Substitutions in a minibinder against the ribonuclease P protein

An arginine on one of the target's helices stood out in the starting model, met by the binder's first helix, third helix and tail. Nearby lay a hydrophobic patch and a row of further arginines. The target was the protein component of ribonuclease P from the Bacteroidota/Chlorobiota group, and the binder was a three-helix design of 70 residues.

Target sequence: MQEKTRYRLTKQMILRGRTNFQRLFDEGHGFRSRNLVLRYRVADANAPSKAIVAFLVPKKHGRAVDRNRVRRLMREAWRLEYPNIAARLPDKGLLHIGMIWSGKPENIETPALQEVQSDLHNGIDRLLSRASSSEPD

Starting binder sequence: MSEEGVELFLAYLEDQMDFIAEEIKESGSPTDEEIEEYEFYRSMYEELAEAYSSGSLDEFASLFELYEEE

Computed backbone of the complex, before any changes:
Amino acid sequence: MQEKTRYRLTKQMILRGRTNFQRLFDEGHGFRSRNLVLRYRVADANAPSKAIVAFLVPKKHGRAVDRNRVRRLMREAWRLEYPNIAARLPDKGLLHIGMIWSGKPENIETPALQEVQSDLHNGIDRLLSRASSSEPD
Amino acid sequence: MSEEGVELFLAYLEDQMDFIAEEIKESGSPTDEEIEEYEFYRSMYEELAEAYSSGSLDEFASLFELYEEE
Repeated sequence: MQEKTRYRLTKQMILRGRTNFQRLFDEGHGFRSRNLVLRYRVADANAPSKAIVAFLVPKKHGRAVDRNRVRRLMREAWRLEYPNIAARLPDKGLLHIGMIWSGKPENIETPALQEVQSDLHNGIDRLLSRASSSEPD
Repeated sequence: MSEEGVELFLAYLEDQMDFIAEEIKESGSPTDEEIEEYEFYRSMYEELAEAYSSGSLDEFASLFELYEEE
């Protein structure tokens, strides 16, 4: 049980700005990790090492109560995973990340935190590998 | 803007509003800045969602280009 985790999601850790969103969508790269699509962009390769995130649940995935539940699961998964993410970030670079819920509509009521965290953990491994090279061979 | 892009931007605005609402709930009292910021996102969401639901993609694109933040 990880009750002692000190990580808190602060305003500075949230992706903000229309321009930042637009560039993440237009210039970013995306891939699926089971119920999540992770989209990312190296926003400033020379900035101090940092990752900032948005939690996106499109309306097509259910009613507002279900979308809120899933968004909260994604936030909690990020909070729990962040120490591991931070330890594995490159030495330099500002990373913009979008966590996009892409599970099947019939499954929006059933995901558990552990499932979302697992999808995130596996996706982040792949994301960080891709982001630390300018272009895959 | 594609339908996917529209849906993701509306989801982005919901994420912003939800984050601010949770900060207010945790602090127990909203600041003037938090109220103004929440209202900015709420207003943008309402206008863009209405334009999208009415099928007016040109109106959506125009509103999208007007809504800027840093």

Every structure, gain, loss and neutral effect described here was computed rather than measured. A script chose the substitutions, and each trial applied them to the incumbent, the best binder so far.

Trial 1 changed phenylalanine 64 to tyrosine. Computationally, this binder bound more favorably than the starting design. Both rings, on helix 3, rested against target Arg18, and the backbone hydrogen bond to that residue persisted. Packing against target Gln22 became a hydrogen bond, suggesting that a hydroxyl suited this polar neighbor. Tyr64 was carried forward.

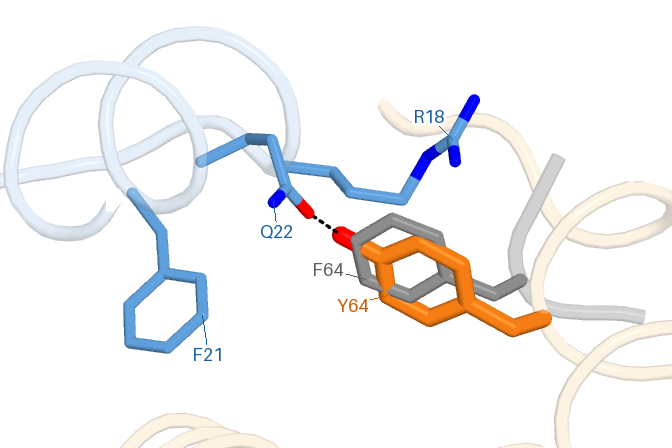
Phenylalanine 64 to tyrosine, with the old side chain in gray, the new one in orange, and target Arg18, Phe21 and Gln22 in blue. Only one of the repeated predictions is pictured each time, with dashes for its possible hydrogen bonds; the text counts only contacts that most of the models share.

In trial 2, with glutamate 26 to aspartate, the binder was predicted to hold the target about as firmly. The shorter side chain on helix 1 lost the salt bridge to target Arg8, so that pairing apparently contributed little. The incumbent stayed.

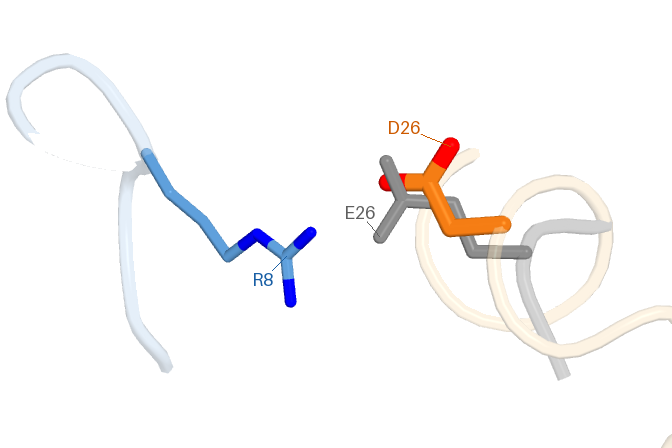
Glutamate 26 to aspartate, with target Arg8.

In trial 3, the computed effect of glutamate 14 to aspartate was a reduction in binding. Both acids formed salt bridges from helix 1 to target Arg67 and Arg71, so the contacts alone did not explain the loss. Glutamate's extra methylene may have allowed better geometry. Glu14 was retained.

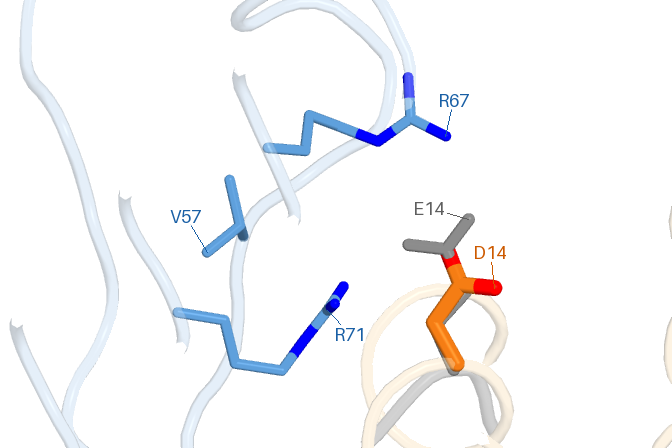
Glutamate 14 to aspartate, with target Val57, Arg67 and Arg71.

Trial 4 changed alanine 11 to methionine, and the modelled binder bound far less favorably than the incumbent. Alanine, on helix 1, had fitted against target Leu56 and Val57, whereas the variant could not be placed reliably on the target. There was probably no room for a long side chain. Ala11 stayed.

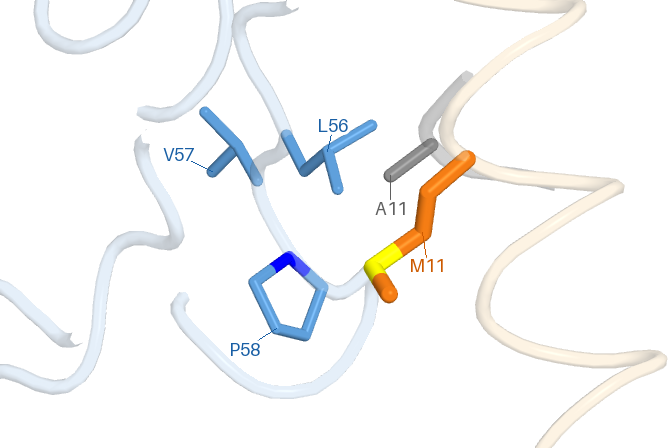
Alanine 11 to methionine, with target Leu56, Val57 and Pro58.

In trial 5, with tyrosine 12 to glutamate, the binder was predicted to hold the target far less firmly. The tyrosine, on helix 1, had touched target Phe21 and hydrogen-bonded to the backbone of target Gly17. Glutamate still touched Phe21 and traded the hydrogen bond for a salt bridge to target Arg18, while binder Glu7 picked up target Lys59 and Lys60. However, binder Leu8 and Phe9 both lost contact with Phe21. The new contacts apparently could not make up for disturbed hydrophobic packing, and the substitution was dropped.

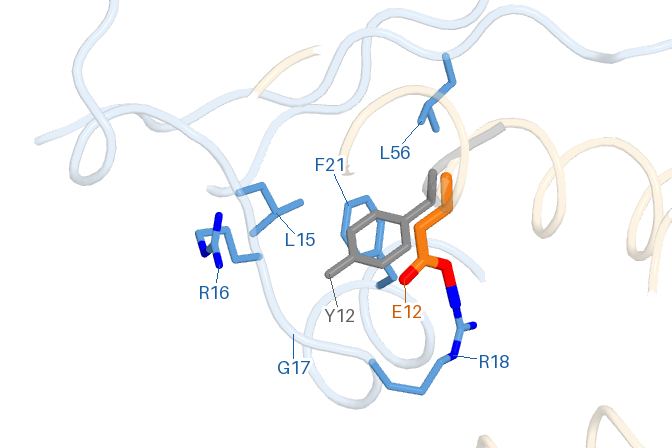
Tyrosine 12 to glutamate, with target residues including Gly17, Arg18 and Phe21.

Trial 6 combined glutamate 14 to lysine with glutamate 37 to glutamine. The computed effect on binding was a large reduction. Glu14 had paired with target Arg67 and Arg71, and Glu37, on helix 2, with target Lys11 and Arg16. The variant gave no dependable model of the complex. Removing two acids and adding a positive charge plausibly clashed with this basic surface, although the effects could not be separated. Neither substitution was kept.

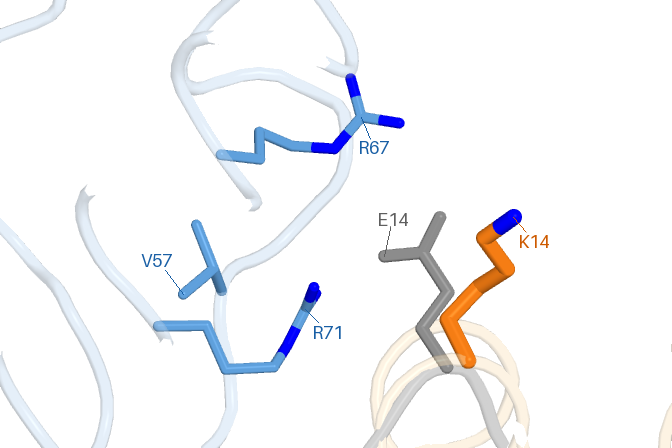
Glutamate 14 to lysine, with target Val57, Arg67 and Arg71.

Trial 7 changed tyrosine 12 to phenylalanine. Computationally, this binder bound more favorably than the incumbent. The hydrogen bond to target Gly17 disappeared, and binder Ala11 lost touch with target Val57, but the ring now nestled among target Leu15, Arg16, Gly17, Phe21, Ala54 and Leu56. Together with the glutamate result, this suggested a pocket that preferred a nonpolar ring to a polar tip or a charge. Phe12 was carried forward.

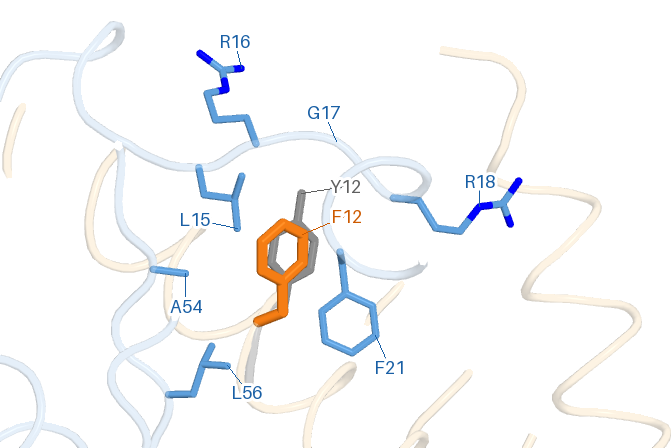
Tyrosine 12 to phenylalanine, with target residues including Leu15, Gly17, Phe21, Ala54 and Leu56.

In trial 8, with glycine 5 to leucine, the modelled binder held the target more firmly. Glycine had only grazed target Phe21 and Phe25, whereas leucine lay against both. Covering these rings, and perhaps steadying helix 1, seemed to outweigh the loss of contacts from binder Glu4 to target Phe25 and from binder Glu68 to target Arg18. Leu5 joined the incumbent.

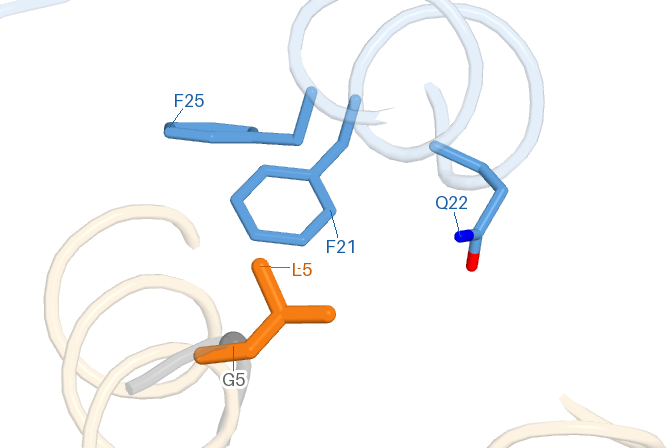
Glycine 5 to leucine, with target Phe21, Gln22 and Phe25.

Trial 9 paired glutamine 16 to asparagine with glutamate 68 to proline. The predicted effect on binding was an improvement. On helix 1, Asn16 kept the hydrogen bond to the backbone of target Leu15 but no longer leaned on target Arg16. In the tail, where Glu68 had lacked a lasting partner, Pro68 formed a backbone-to-backbone hydrogen bond with target Arg18. Binder Asp15 also gained contact with target Ala54, while binder Phe9 left Arg18. Proline may have stiffened the tail usefully, but neither substitution was tested alone. Both were kept.

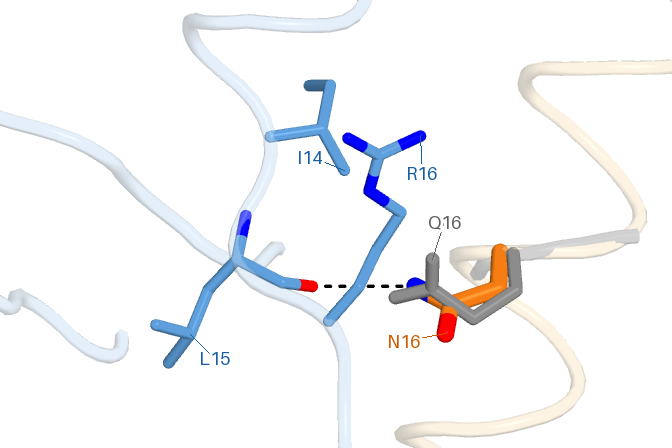
Glutamine 16 to asparagine, with target Ile14, Leu15 and Arg16.

Trial 10 changed tyrosine 67 to valine, and the modelled binder bound more favorably than the incumbent. This tail residue gave up contact with target Gly17 but kept its packing and backbone hydrogen bond with target Arg18. Elsewhere, target Arg71 gained packing from binder Glu14 and a salt bridge from binder Asp18. The compact, branched side chain may have helped the tail settle, though the local contacts offered no clear cause. Val67 was carried forward.

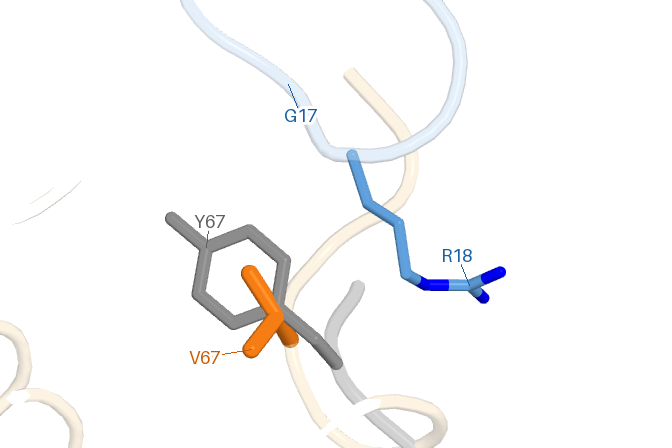
Tyrosine 67 to valine, with target Gly17 and Arg18.

Trial 11 combined aspartate 15 to asparagine with tyrosine 45 to phenylalanine. The computed effect on binding was neutral. Like aspartate, Asn15 on helix 1 touched target Ala54, Phe55 and Arg71 and hydrogen-bonded to the Phe55 backbone, suggesting that shape and hydrogen bonding mattered more here than charge. Either ring at position 45, on helix 2, merely brushed target Lys59 and Arg67. Binder Asn16 exchanged its bond to target Leu15 for contact with target Arg16. The incumbent stayed.

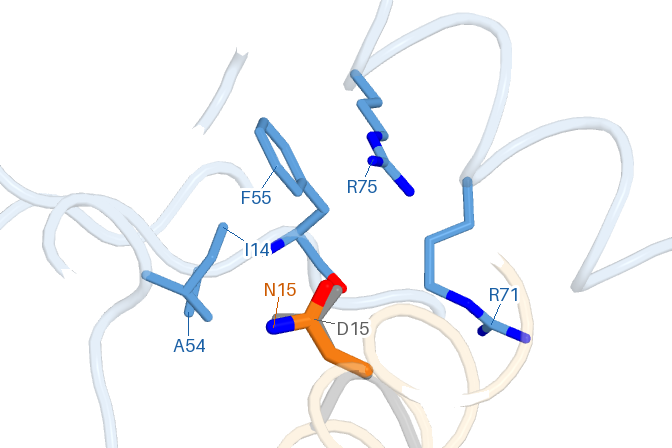
Aspartate 15 to asparagine, with target Ile14, Ala54, Phe55, Arg71 and Arg75.

Trial 12 changed valine 67 to tyrosine and glutamate 69 to aspartate. Computationally, this binder bound less favorably than the incumbent. Position 67 kept its contacts with target Arg18. Asp69 retained the salt bridge to Arg18 and hydrogen-bonded to target Thr19, but lacked glutamate's backbone-to-backbone bonds with both. The Arg71 contacts gained in trial 10 vanished, as did binder Tyr64's packing against target Gln22. Undoing trial 10 could account for the decline, leaving aspartate's share unclear. Both substitutions were dropped.

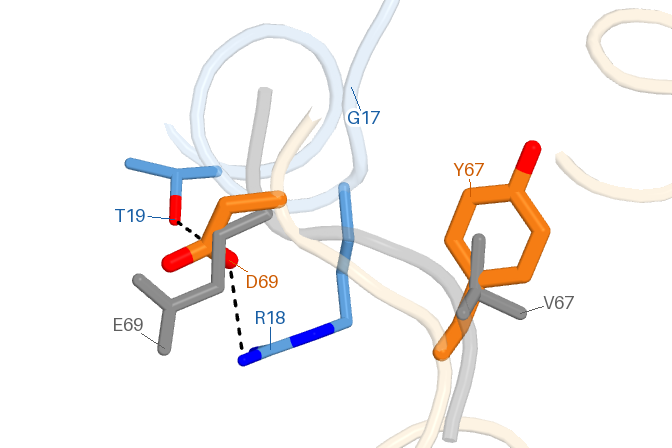
Valine 67 to tyrosine and glutamate 69 to aspartate, with target Gly17, Arg18 and Thr19.

In trial 13, with proline 30 to alanine and serine 53 to aspartate, the binder was predicted to hold the target about as firmly. Neither position, in a loop and on helix 2 respectively, engaged the target before or after. The same contacts with target Arg71 were lost, along with binder Asn16's bond to target Leu15, so these interactions appeared dispensable. The incumbent was unchanged.

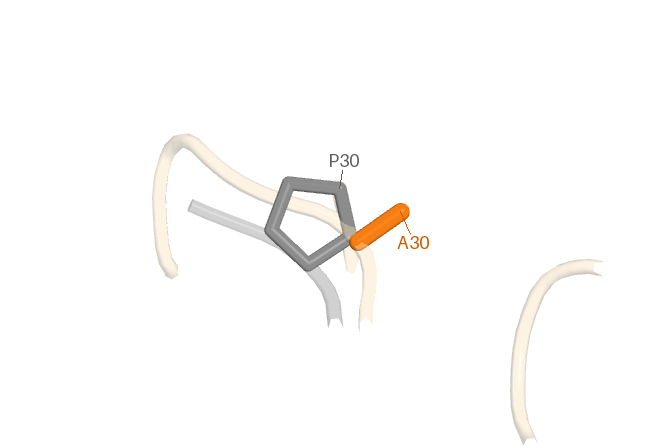
Proline 30 to alanine, with no target residue near enough to draw.

In trial 14, the computed effect of tyrosine 64 to histidine was a large reduction in binding. Histidine preserved the backbone hydrogen bond to target Arg18 but lost the packing against Arg18 and target Gln22. Binder Glu14, Asn16 and Glu37 also lost interactions with target Arg71, Leu15 and Lys11, respectively. The smaller, more polar ring probably could not cover the arginine as phenylalanine and tyrosine had. Tyr64 stayed.

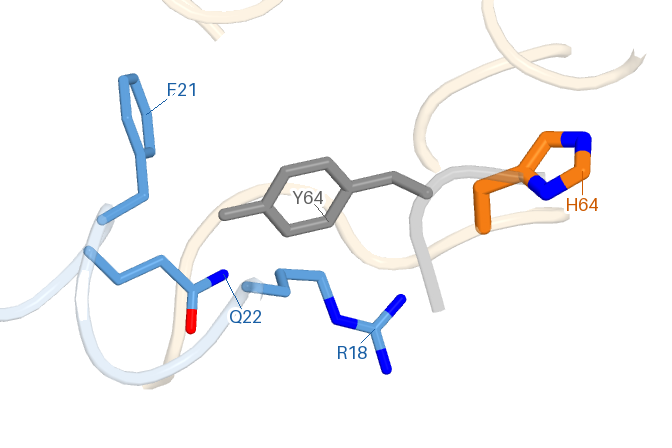
Tyrosine 64 to histidine, with target Arg18, Phe21 and Gln22.

Trial 15 changed alanine 49 to asparagine, and the modelled binder bound comparably to the incumbent. A glancing contact from helix 2 to target Lys59 became a hydrogen bond. Such a bond at the rim may only replace bonds to water. The substitution was not kept.

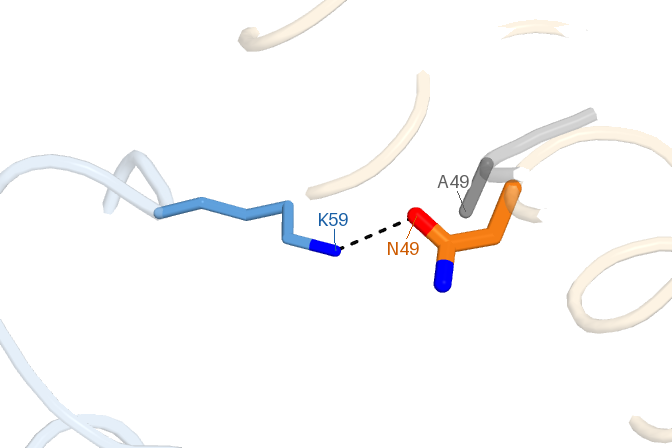
Alanine 49 to asparagine, with target Lys59.

In trial 16, with lysine 25 to glutamate, the binder was predicted to hold the target far less firmly. The lysine, on helix 1, had sat near the like charge of target Arg72, yet glutamate formed no lasting target contact. Packing was lost between binder Glu14 and target Arg71, and between binder Tyr64 and target Gln22. These changes did not readily explain so large a decline. Lys25 was retained.

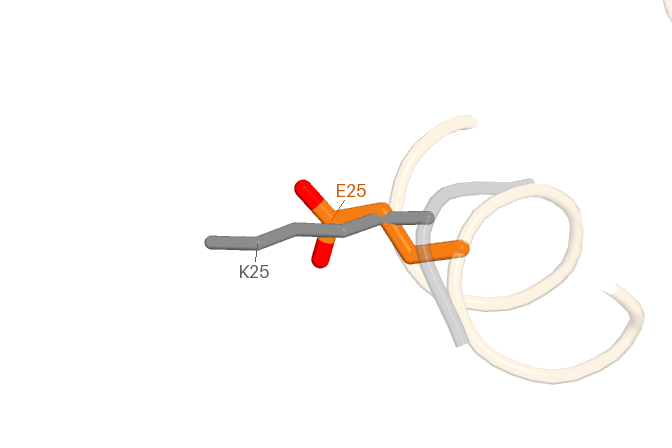
Lysine 25 to glutamate, with no target residue near enough to draw.

In trial 17, the computed effect of glutamate 36 to arginine on binding was neutral. Neither side chain on helix 2 engaged the target, which probably explained why the charge reversal was tolerated. The incumbent stayed.

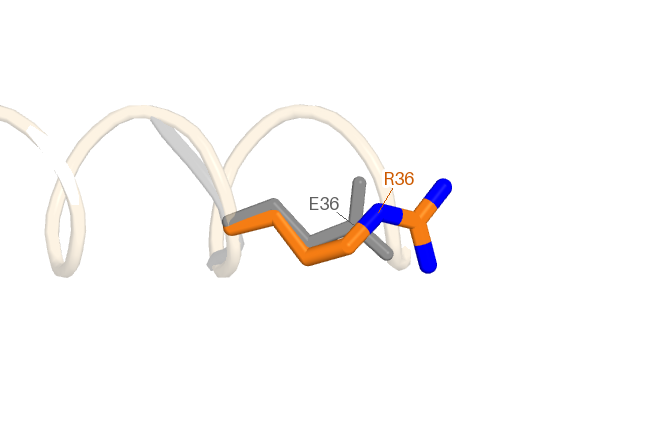
Glutamate 36 to arginine, with no target residue within drawing range.

Trial 18 again changed glutamate 26 to aspartate. Computationally, this binder bound comparably to the incumbent. By now even the glutamate lacked a stable partner, and target Arg8 was paired with binder Glu23. Aspartate added no contact and was not kept.

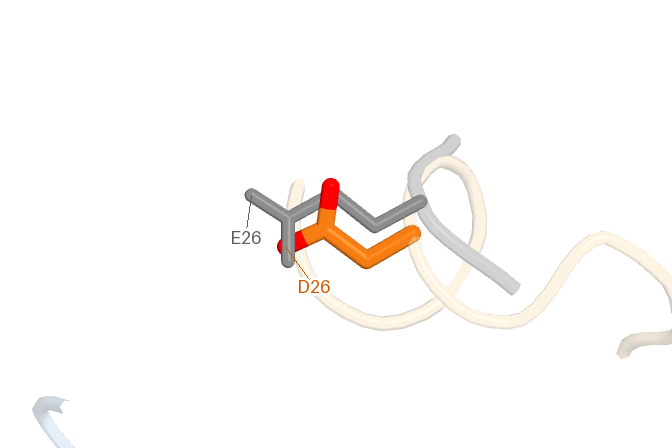
Glutamate 26 to aspartate, with no target residue near enough to draw.

In trial 19, with tyrosine 52 to phenylalanine, the modelled binder held the target about as firmly. Neither ring on helix 2 made a persistent target contact, so the hydroxyl seemed unimportant to the interface. The incumbent stayed.

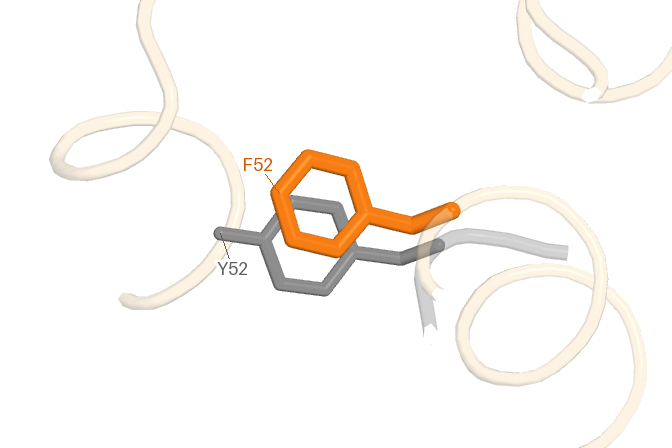
Tyrosine 52 to phenylalanine, with no target residue within drawing range.

The best design overall was the incumbent from trial 10, carrying Leu5, Phe12, Asn16, Tyr64, Val67 and Pro68. It was predicted to bind far better than the start, and its interface was modelled with confidence.

Final binder sequence: MSEELVELFLAFLEDNMDFIAEEIKESGSPTDEEIEEYEFYRSMYEELAEAYSSGSLDEFASLYELVPEE

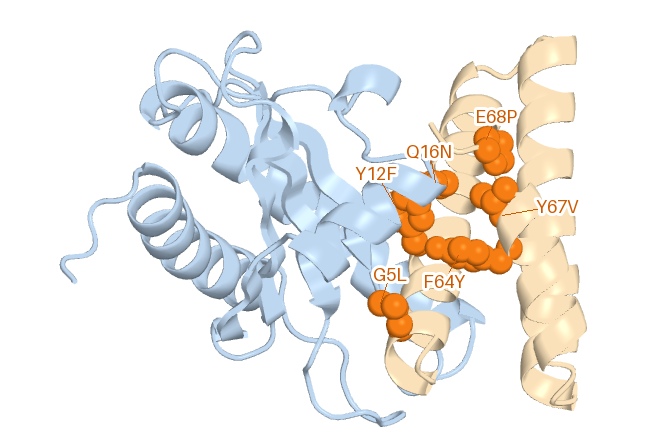
The whole final complex, with the target in pale blue, the binder in pale orange, and side chains that differ from the start as orange spheres.

The predictions favored a hydrophobic face on binder helix 1: leucine at 5, alongside Leu8, over target Phe21 and Phe25; a small residue at 11 against target Leu56; and phenylalanine at 12 in the pocket lined by target Leu15, Phe21 and Ala54. Binder Phe19 extended this face toward target Ile14 but was never varied. Around it, the favored design set acids against basic residues, most clearly a full-length glutamate at 14 for target Arg67 and Arg71, accompanied by binder Asp18, Glu22 and Glu37. Short polar side chains at 15 and 16 bonded to the target backbone. At target Arg18, the predictions favored tyrosine at 64 and a tail that hydrogen-bonded through its backbone, with valine at 67 and, on evidence from paired substitutions only, proline at 68 and glutamate at 69.

The predictions disfavored methionine's bulk at binder position 11, an acid at 12, a shorter acid at 14, the combination of Lys14 and Gln37, histidine at 64 and, for unclear reasons, glutamate at 25. Substitutions tried at the peripheral positions 26, 30, 36, 45, 49, 52 and 53 brought no predicted benefit.